Mutating a nanobody against a helix-turn-helix DNA-binding domain protein

A helical methionine stands out at this site on the target, a helix-turn-helix DNA-binding domain protein: the starting nanobody reaches it from CDR1, CDR2 and the framework at once. All structures and binding effects here come from computer models, not experiments.

Target sequence: MSDNQATDGPRFPHVHVELVGQDGNAMSIIGRVAAALRGGGADTREVNQFVNEAMSGDYDNVIATACRWVEVS

Starting nanobody: EVQLLESGGGLVQAGDSLRLSCAASGRTFGIVIMGWFRQAPGKEREFVAAINWIGGVTYYADSVKGRFTISRDNAKNTVYLQMNSLKPEDTAIYYCAALRLGDTNYGADAEDLDYWGQGTQVTVSS

Co-folded model of the target and the binder:
């Protein structure tokens, strides 16, 4: 059972990504977040984990996953 | 630089299958995602399918789920789009796209994030 101390914030709260439009290109969104995670100190395994999570559902899942991993604006 | 070359398009009948290929060349290390988009006349470009290069996880637009399958051959830096049960509504120019992360490039470097091929025409007649 995971530690229930989790905040309302993302895994990488110092990483900020601006997402444009609700009907945006899912691949572009995933790429922007992946690049931002890499620059914010995420290692290759963490970046691939994000990509796998984001790609495992629909467009709403891409957005939800981004919000769980980075600070979205 | 990454260069993407699509092939396999053509004219087919409704119900037929086609297989598109997209070969990546140039600085291909660091590719994270490859995928397909399409643009029908008078419409905006729309997402079709993508595959995570390392993990092989696939992602599809709802309009093509169950009919299209994306796959990859990492040794050839190539992705494939198998299109089954084609409909006239699938008529479009199909573009390959790739997302690449460099070791020293992060943040707002759009060149590493947005590589596109020239497109291949798919026409499905009734």

Numbering is sequential along each chain, and residues belong to the binder unless marked as the target's. That methionine is target M27, met by binder I33, F37 and A50. CDR2 also covers target N48, V51, N52 and M55, while CDR3 lies near target R38. Each candidate is built on the best sequence so far, the working design, and compared with it.

V57T changes a CDR2 valine resting against target M55. Predicted affinity rises, and the mutation enters the working design. Threonine keeps that contact and adds a hydrogen bond to target N52, probably because it supplies a hydroxyl while preserving valine's shape.

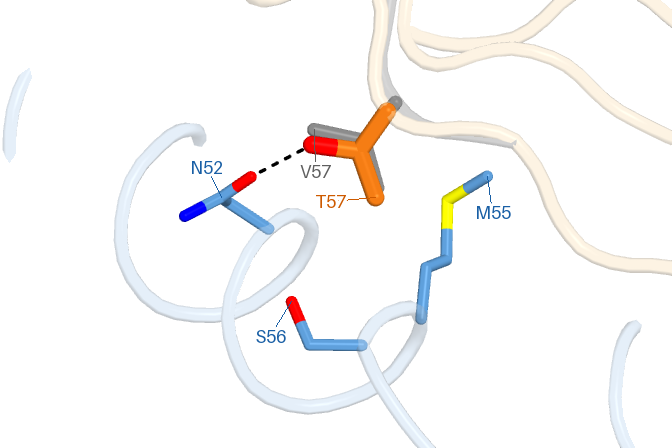
V57T beside target N52, M55 and S56, with the old side chain gray, the new one orange and target residues blue. Each close-up shows one of several predicted models, with close polar atoms joined by dashes; a bond that most other predictions lack is treated as absent in the text.

Y59I replaces a CDR2 tyrosine that touches target A26, M27, M55, D58 and V62 and hydrogen-bonds to the backbone of target Y59. Its computed effect is to reduce binding. The complex has no dependable placement, but isoleucine plausibly lacks both the reach and the hydroxyl this patch uses.

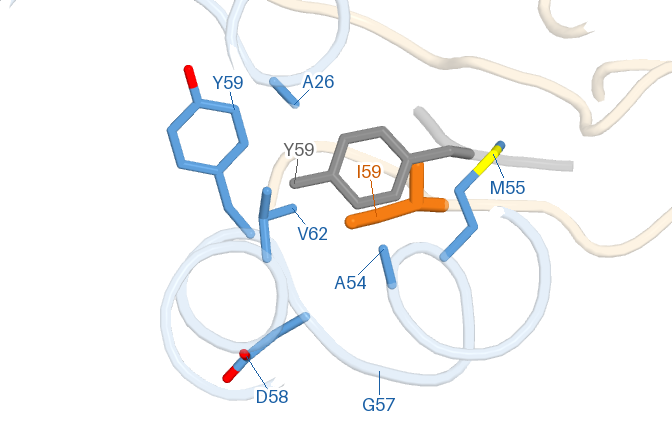
Binder Y59I among target A26, M55, D58, Y59 and V62.

I33V+G107T shortens a CDR1 side chain touching target M27, I30 and V51 and replaces a CDR3 glycine with no lasting contact. This is likely a setback. V33 meets target M27, V51 and M55, while T107 finds no steady partner. The binder shifts, bringing L101 onto target R38 and taking binder N52 off target V51. Looser hydrophobic packing may be the cost, though either mutation could be responsible.

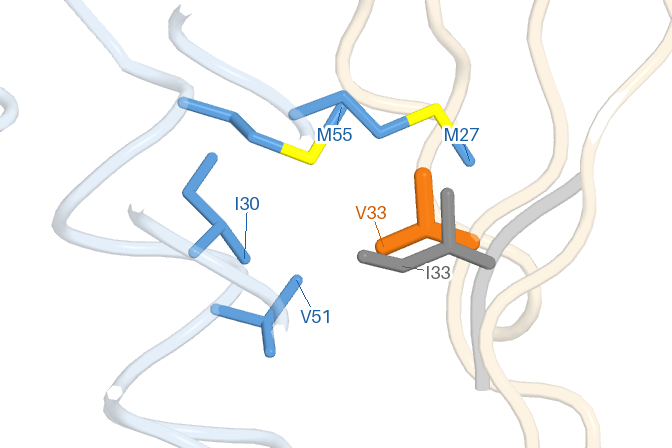
I33V with target M27, I30, V51 and M55.

G102N adds an amide where CDR3 grazes target R38. With it, the nanobody is expected to bind about the same, and the working design is unchanged. The asparagine makes no stable contact, although a shifted pose lets L101 lean on target R38 and the binder's R100 backbone hydrogen-bond to it.

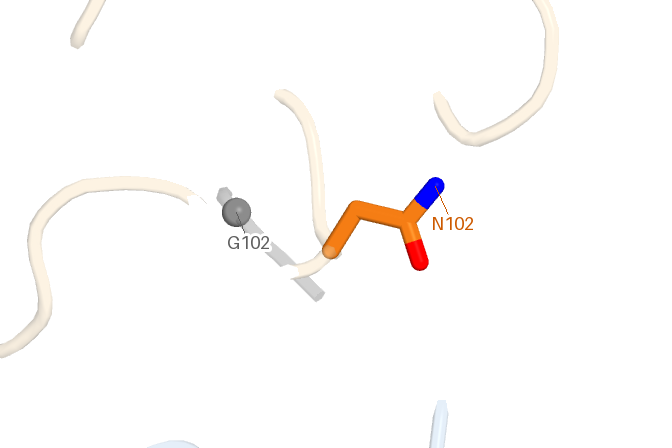
G102N, with no target residue close enough to draw.

T58G removes a CDR2 side chain at the fringe of target M55. Modelled affinity falls, and no reliable pose emerges. So faint a contact hardly explains the loss; glycine may instead loosen the strand carrying T57 and Y59.

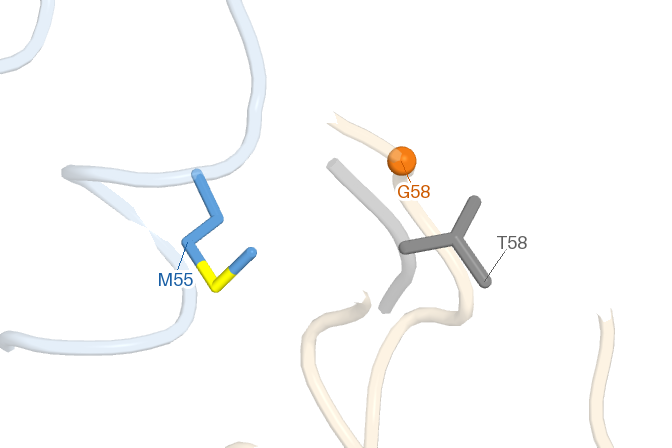
T58G near target M55.

A110G trims a CDR3 residue with no consistent target contact. The expected effect on binding is essentially nothing, and alanine stays. Glycine makes no steady contact either, so the methyl seems dispensable.

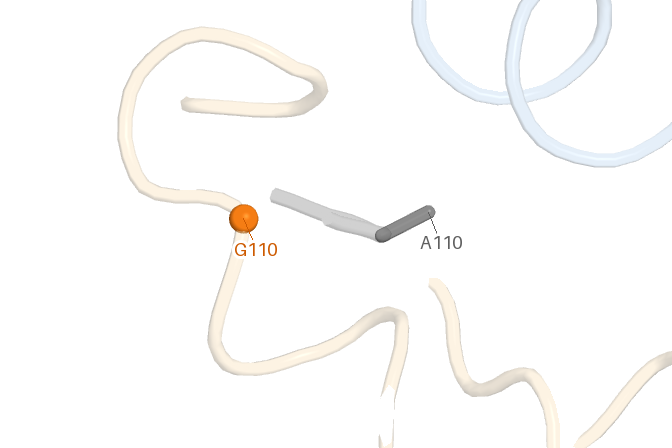
A110G, with the old binder overlaid on the new pose and no target residue near enough to draw.

T57L replaces the threonine that hydrogen-bonds to target N52 and rests on target M55. It is likely a step backward. The pose becomes uncertain, but leucine cannot make that bond and is bulkier than valine or threonine, which suggests a preference for something small and polar.

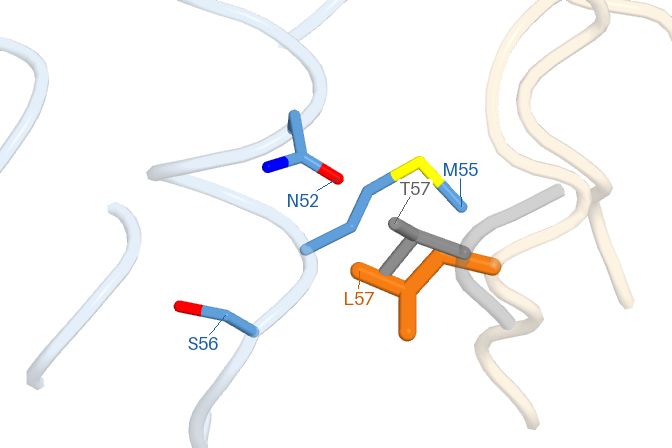
T57L beside target N52, M55 and S56.

G102V+A108S alters CDR3 residues that brush target R38 and A35, respectively. Given this pair, the nanobody is predicted to bind worse. V102 still only brushes target R38, and S108 has no steady contact. These small differences do not explain the decline.

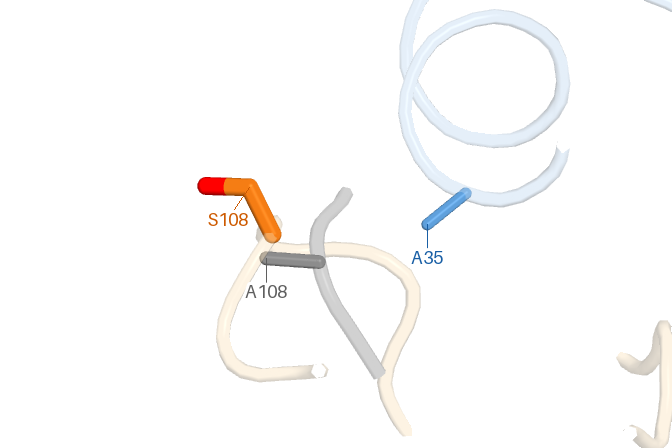
A108S near target A35.

N52T changes the binder's CDR2 asparagine, which lies against target V51 and M55. Predicted affinity increases greatly, and this candidate becomes the working design. T52 keeps both contacts while touching and hydrogen-bonding to target N52, which also gains a bond to the binder's I54 backbone. The shorter side chain probably lets the loop settle closer around the target's amide.

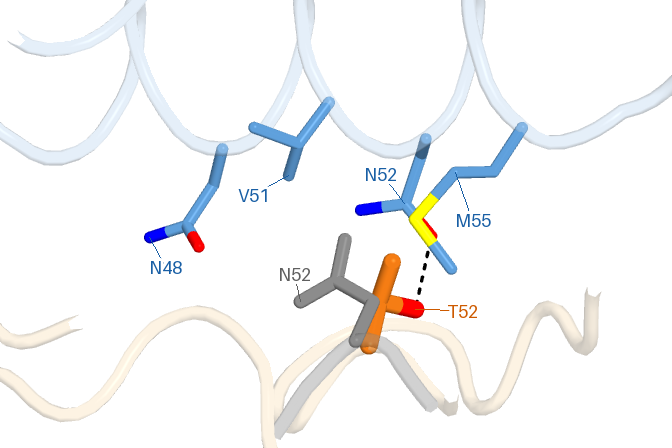
Binder N52T with target N48, V51, N52 and M55.

L99A+D103N shrinks a leucine that skims target A34 and neutralizes an aspartate that now has no steady partner, although it pairs with target R38 in the starting model. The computed result is much weaker binding, with no trustworthy pose. Lost support within CDR3 or the changed charge could matter, and this pair cannot separate them.

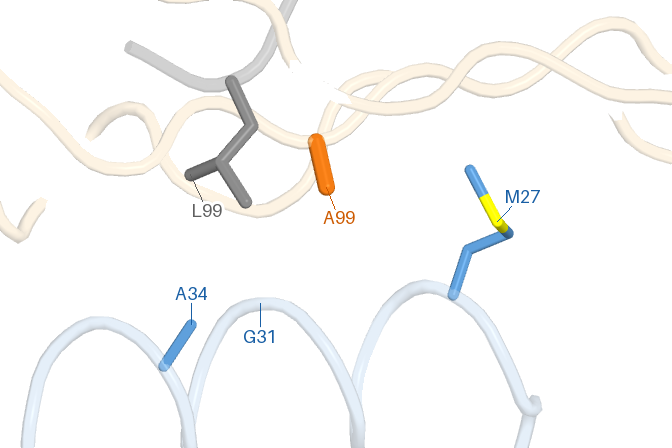
L99A with target M27, G31 and A34.

A50I+G102W enlarges a CDR2 alanine seated against target M27 and the glycine at the edge of target R38. This is likely a major setback. The binder cannot be placed with confidence. Isoleucine may crowd the methionine, or tryptophan may disturb CDR3.

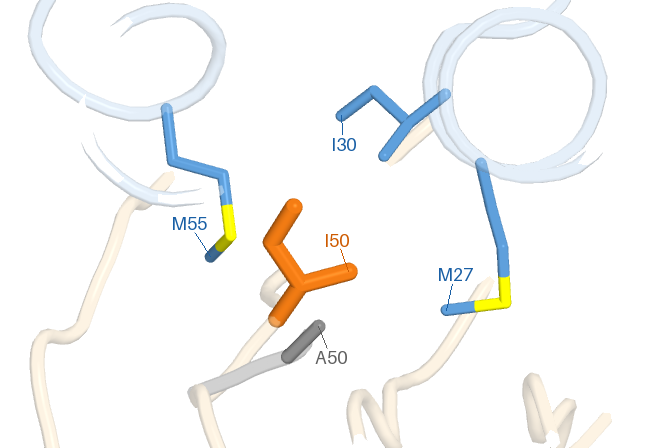
A50I with target M27, I30 and M55.

I54R replaces a CDR2 isoleucine that leans on target N48 and bonds through its backbone to target N52. With arginine, the nanobody is expected to bind far worse. The backbone bond survives, but the contact with target N48 disappears. A long, charged side chain appears to be a poor substitute for compact packing, even against a polar residue.

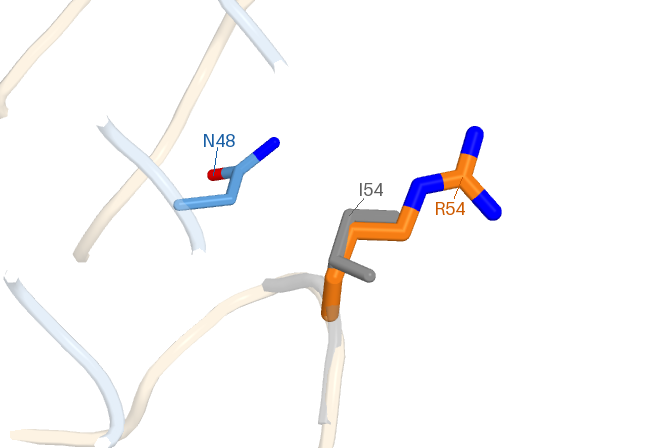
I54R beside target N48.

I51V shortens a CDR2 residue in marginal contact with target M55. Computed affinity decreases. That marginal contact persists, while binder Y59 loses target V62 and L101 leaves target V47. L101 gains target A35 and a backbone bond to target R38, and L99 reaches target G31. The effect looks indirect, perhaps through altered packing beneath CDR2.

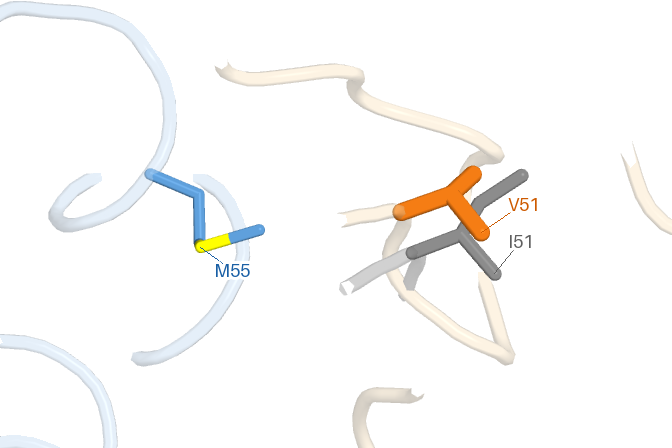
I51V near target M55.

D103W puts a large aromatic group at a CDR3 position lacking a stable contact. Its predicted effect is to weaken binding. Tryptophan only grazes target R38, so it probably gives up a favorable charge for very little packing.

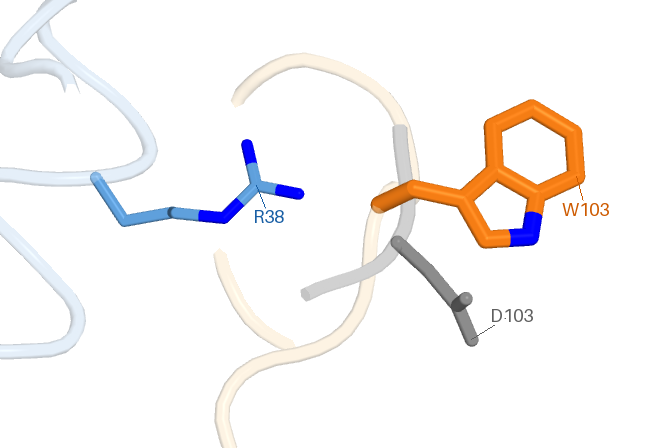
D103W near target R38.

T52S+L99V trims the threonine that touches target V51, N52 and M55 and hydrogen-bonds to that asparagine, along with the leucine skimming target A34. The pair is likely an improvement, and both mutations are carried forward. S52 retains the bond and the contact with target M55, while V99 lightly meets target M27 and G31. Elsewhere, I33 gains target I30, F37 gains target N25, and L101 trades target V47 for target A35. Smaller side chains may allow closer seating, though neither can be credited alone.

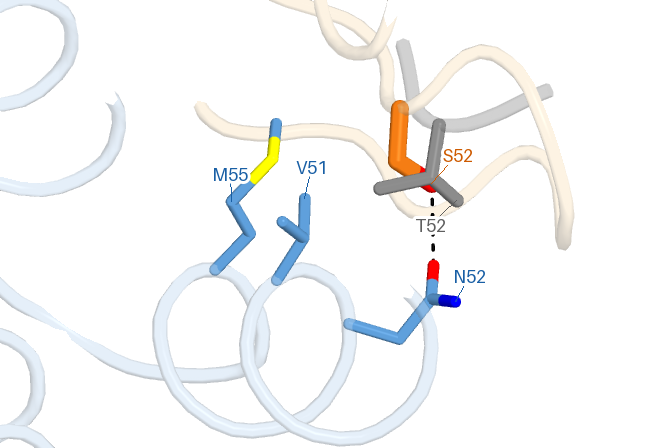
Binder T52S with target V51, N52 and M55.

Y59L+L101G replaces the tyrosine spanning target A26, M55, G57, D58 and V62 and bonded to the target Y59 backbone, plus the leucine lying on target A34 and A35. So changed, the nanobody is predicted to bind much worse. Both positions keep only glancing contacts, the hydrogen bond is gone, and T57 loses target S56. V32 picks up target V51, apparently too little to offset the lost packing.

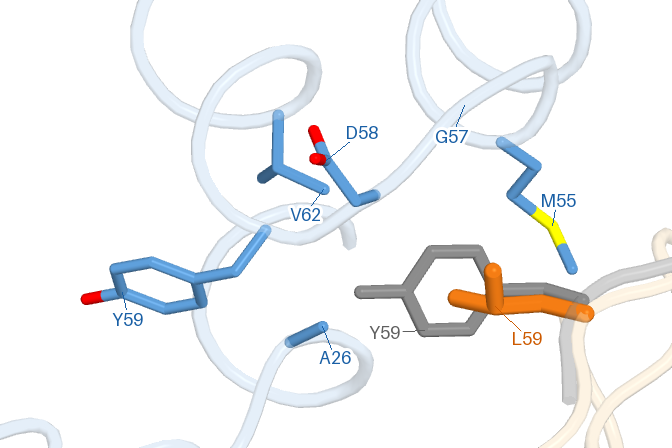
Binder Y59L among target A26, M55, G57, D58, Y59 and V62.

G107A adds a methyl where CDR3 brushes target A35 and A36. Predicted affinity roughly matches the working design, which keeps its glycine. Alanine forms no lasting contact, suggesting that those light touches contribute little.

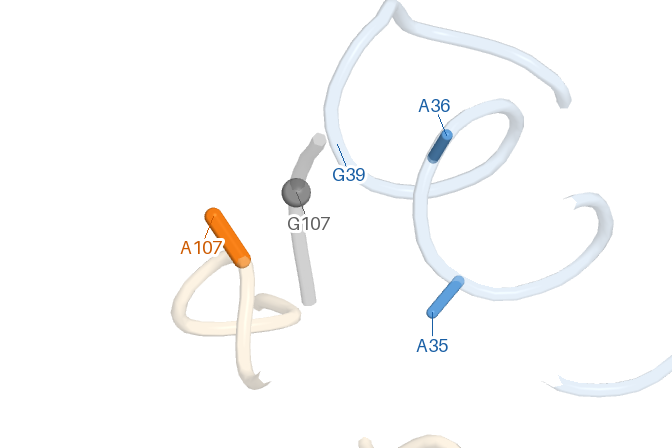
G107A near target A35, A36 and G39.

S52M+G107Y enlarges that same glycine and the serine that bonds to target N52 and touches target M55. The modelled effect is a steep loss of binding, and the pose is unresolved. Methionine removes the hydroxyl and may overfill a position where short side chains do well, but the tyrosine could also interfere.

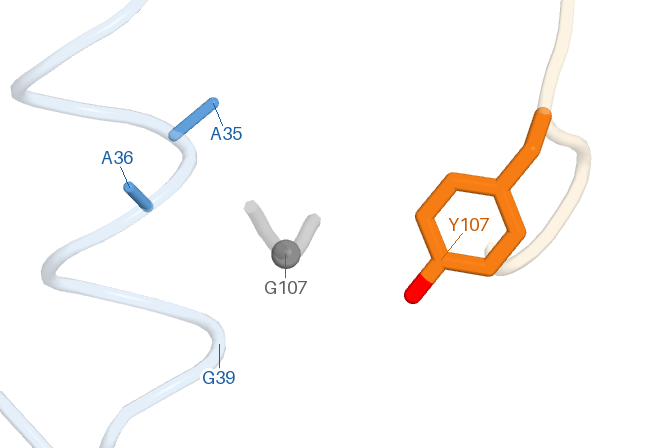
G107Y near target A35, A36 and G39, with the variant overlaid on the earlier design's pose.

Y59V+L101K changes the tyrosine stretching from target A26 to the target Y59 backbone and the leucine on target A34 and A35. This is likely a severe setback. No convincing pose forms. Valine presumably cannot cover the tyrosine's patch, and lysine brings charge to a nonpolar surface, though their shares of the loss are unknown.

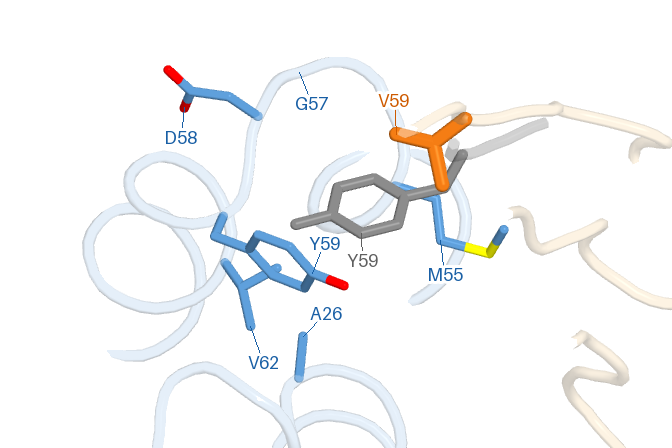
Binder Y59V among target A26, M55, G57, D58, Y59 and V62.

The best design overall is the T52S+L99V candidate, which differs from the start by N52S+V57T+L99V. It is predicted to bind far better than the starting nanobody, with a confidently modelled interface.

Final sequence: EVQLLESGGGLVQAGDSLRLSCAASGRTFGIVIMGWFRQAPGKEREFVAAISWIGGTTYYADSVKGRFTISRDNAKNTVYLQMNSLKPEDTAIYYCAAVRLGDTNYGADAEDLDYWGQGTQVTVSS

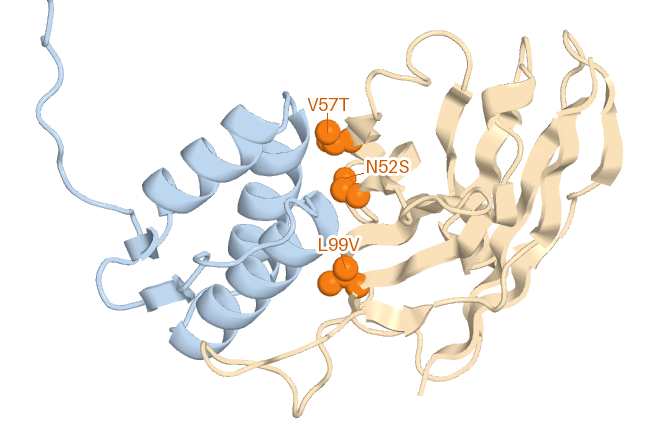
The whole final complex, with the target pale blue, the binder pale orange and side chains that differ from the start as orange spheres.

For this target, the predictions favor small hydroxyl-bearing side chains at binder positions 52 and 57, which join the I54 backbone in hydrogen-bonding to target N52. They favor isoleucine at 54 against target N48, and tyrosine at 59 to cover the patch around target M55 and reach the target backbone. Target M27 is best enclosed by the hydrophobic I33, F37, F47 and a small A50, while L101 covers target A34 and A35. That part is less certain, since positions 33, 50 and 101 change only in pairs and the phenylalanines are untested.

The predictions argue against leucine at 57, arginine at 54, aliphatic replacements at 59, and trimming I51 or T58, which matter despite their faint contacts. Paired mutations also caution against bulk at 50 or 52. Mutations at the peripheral CDR3 positions 102, 103, 107 and 110 bring no predicted gain.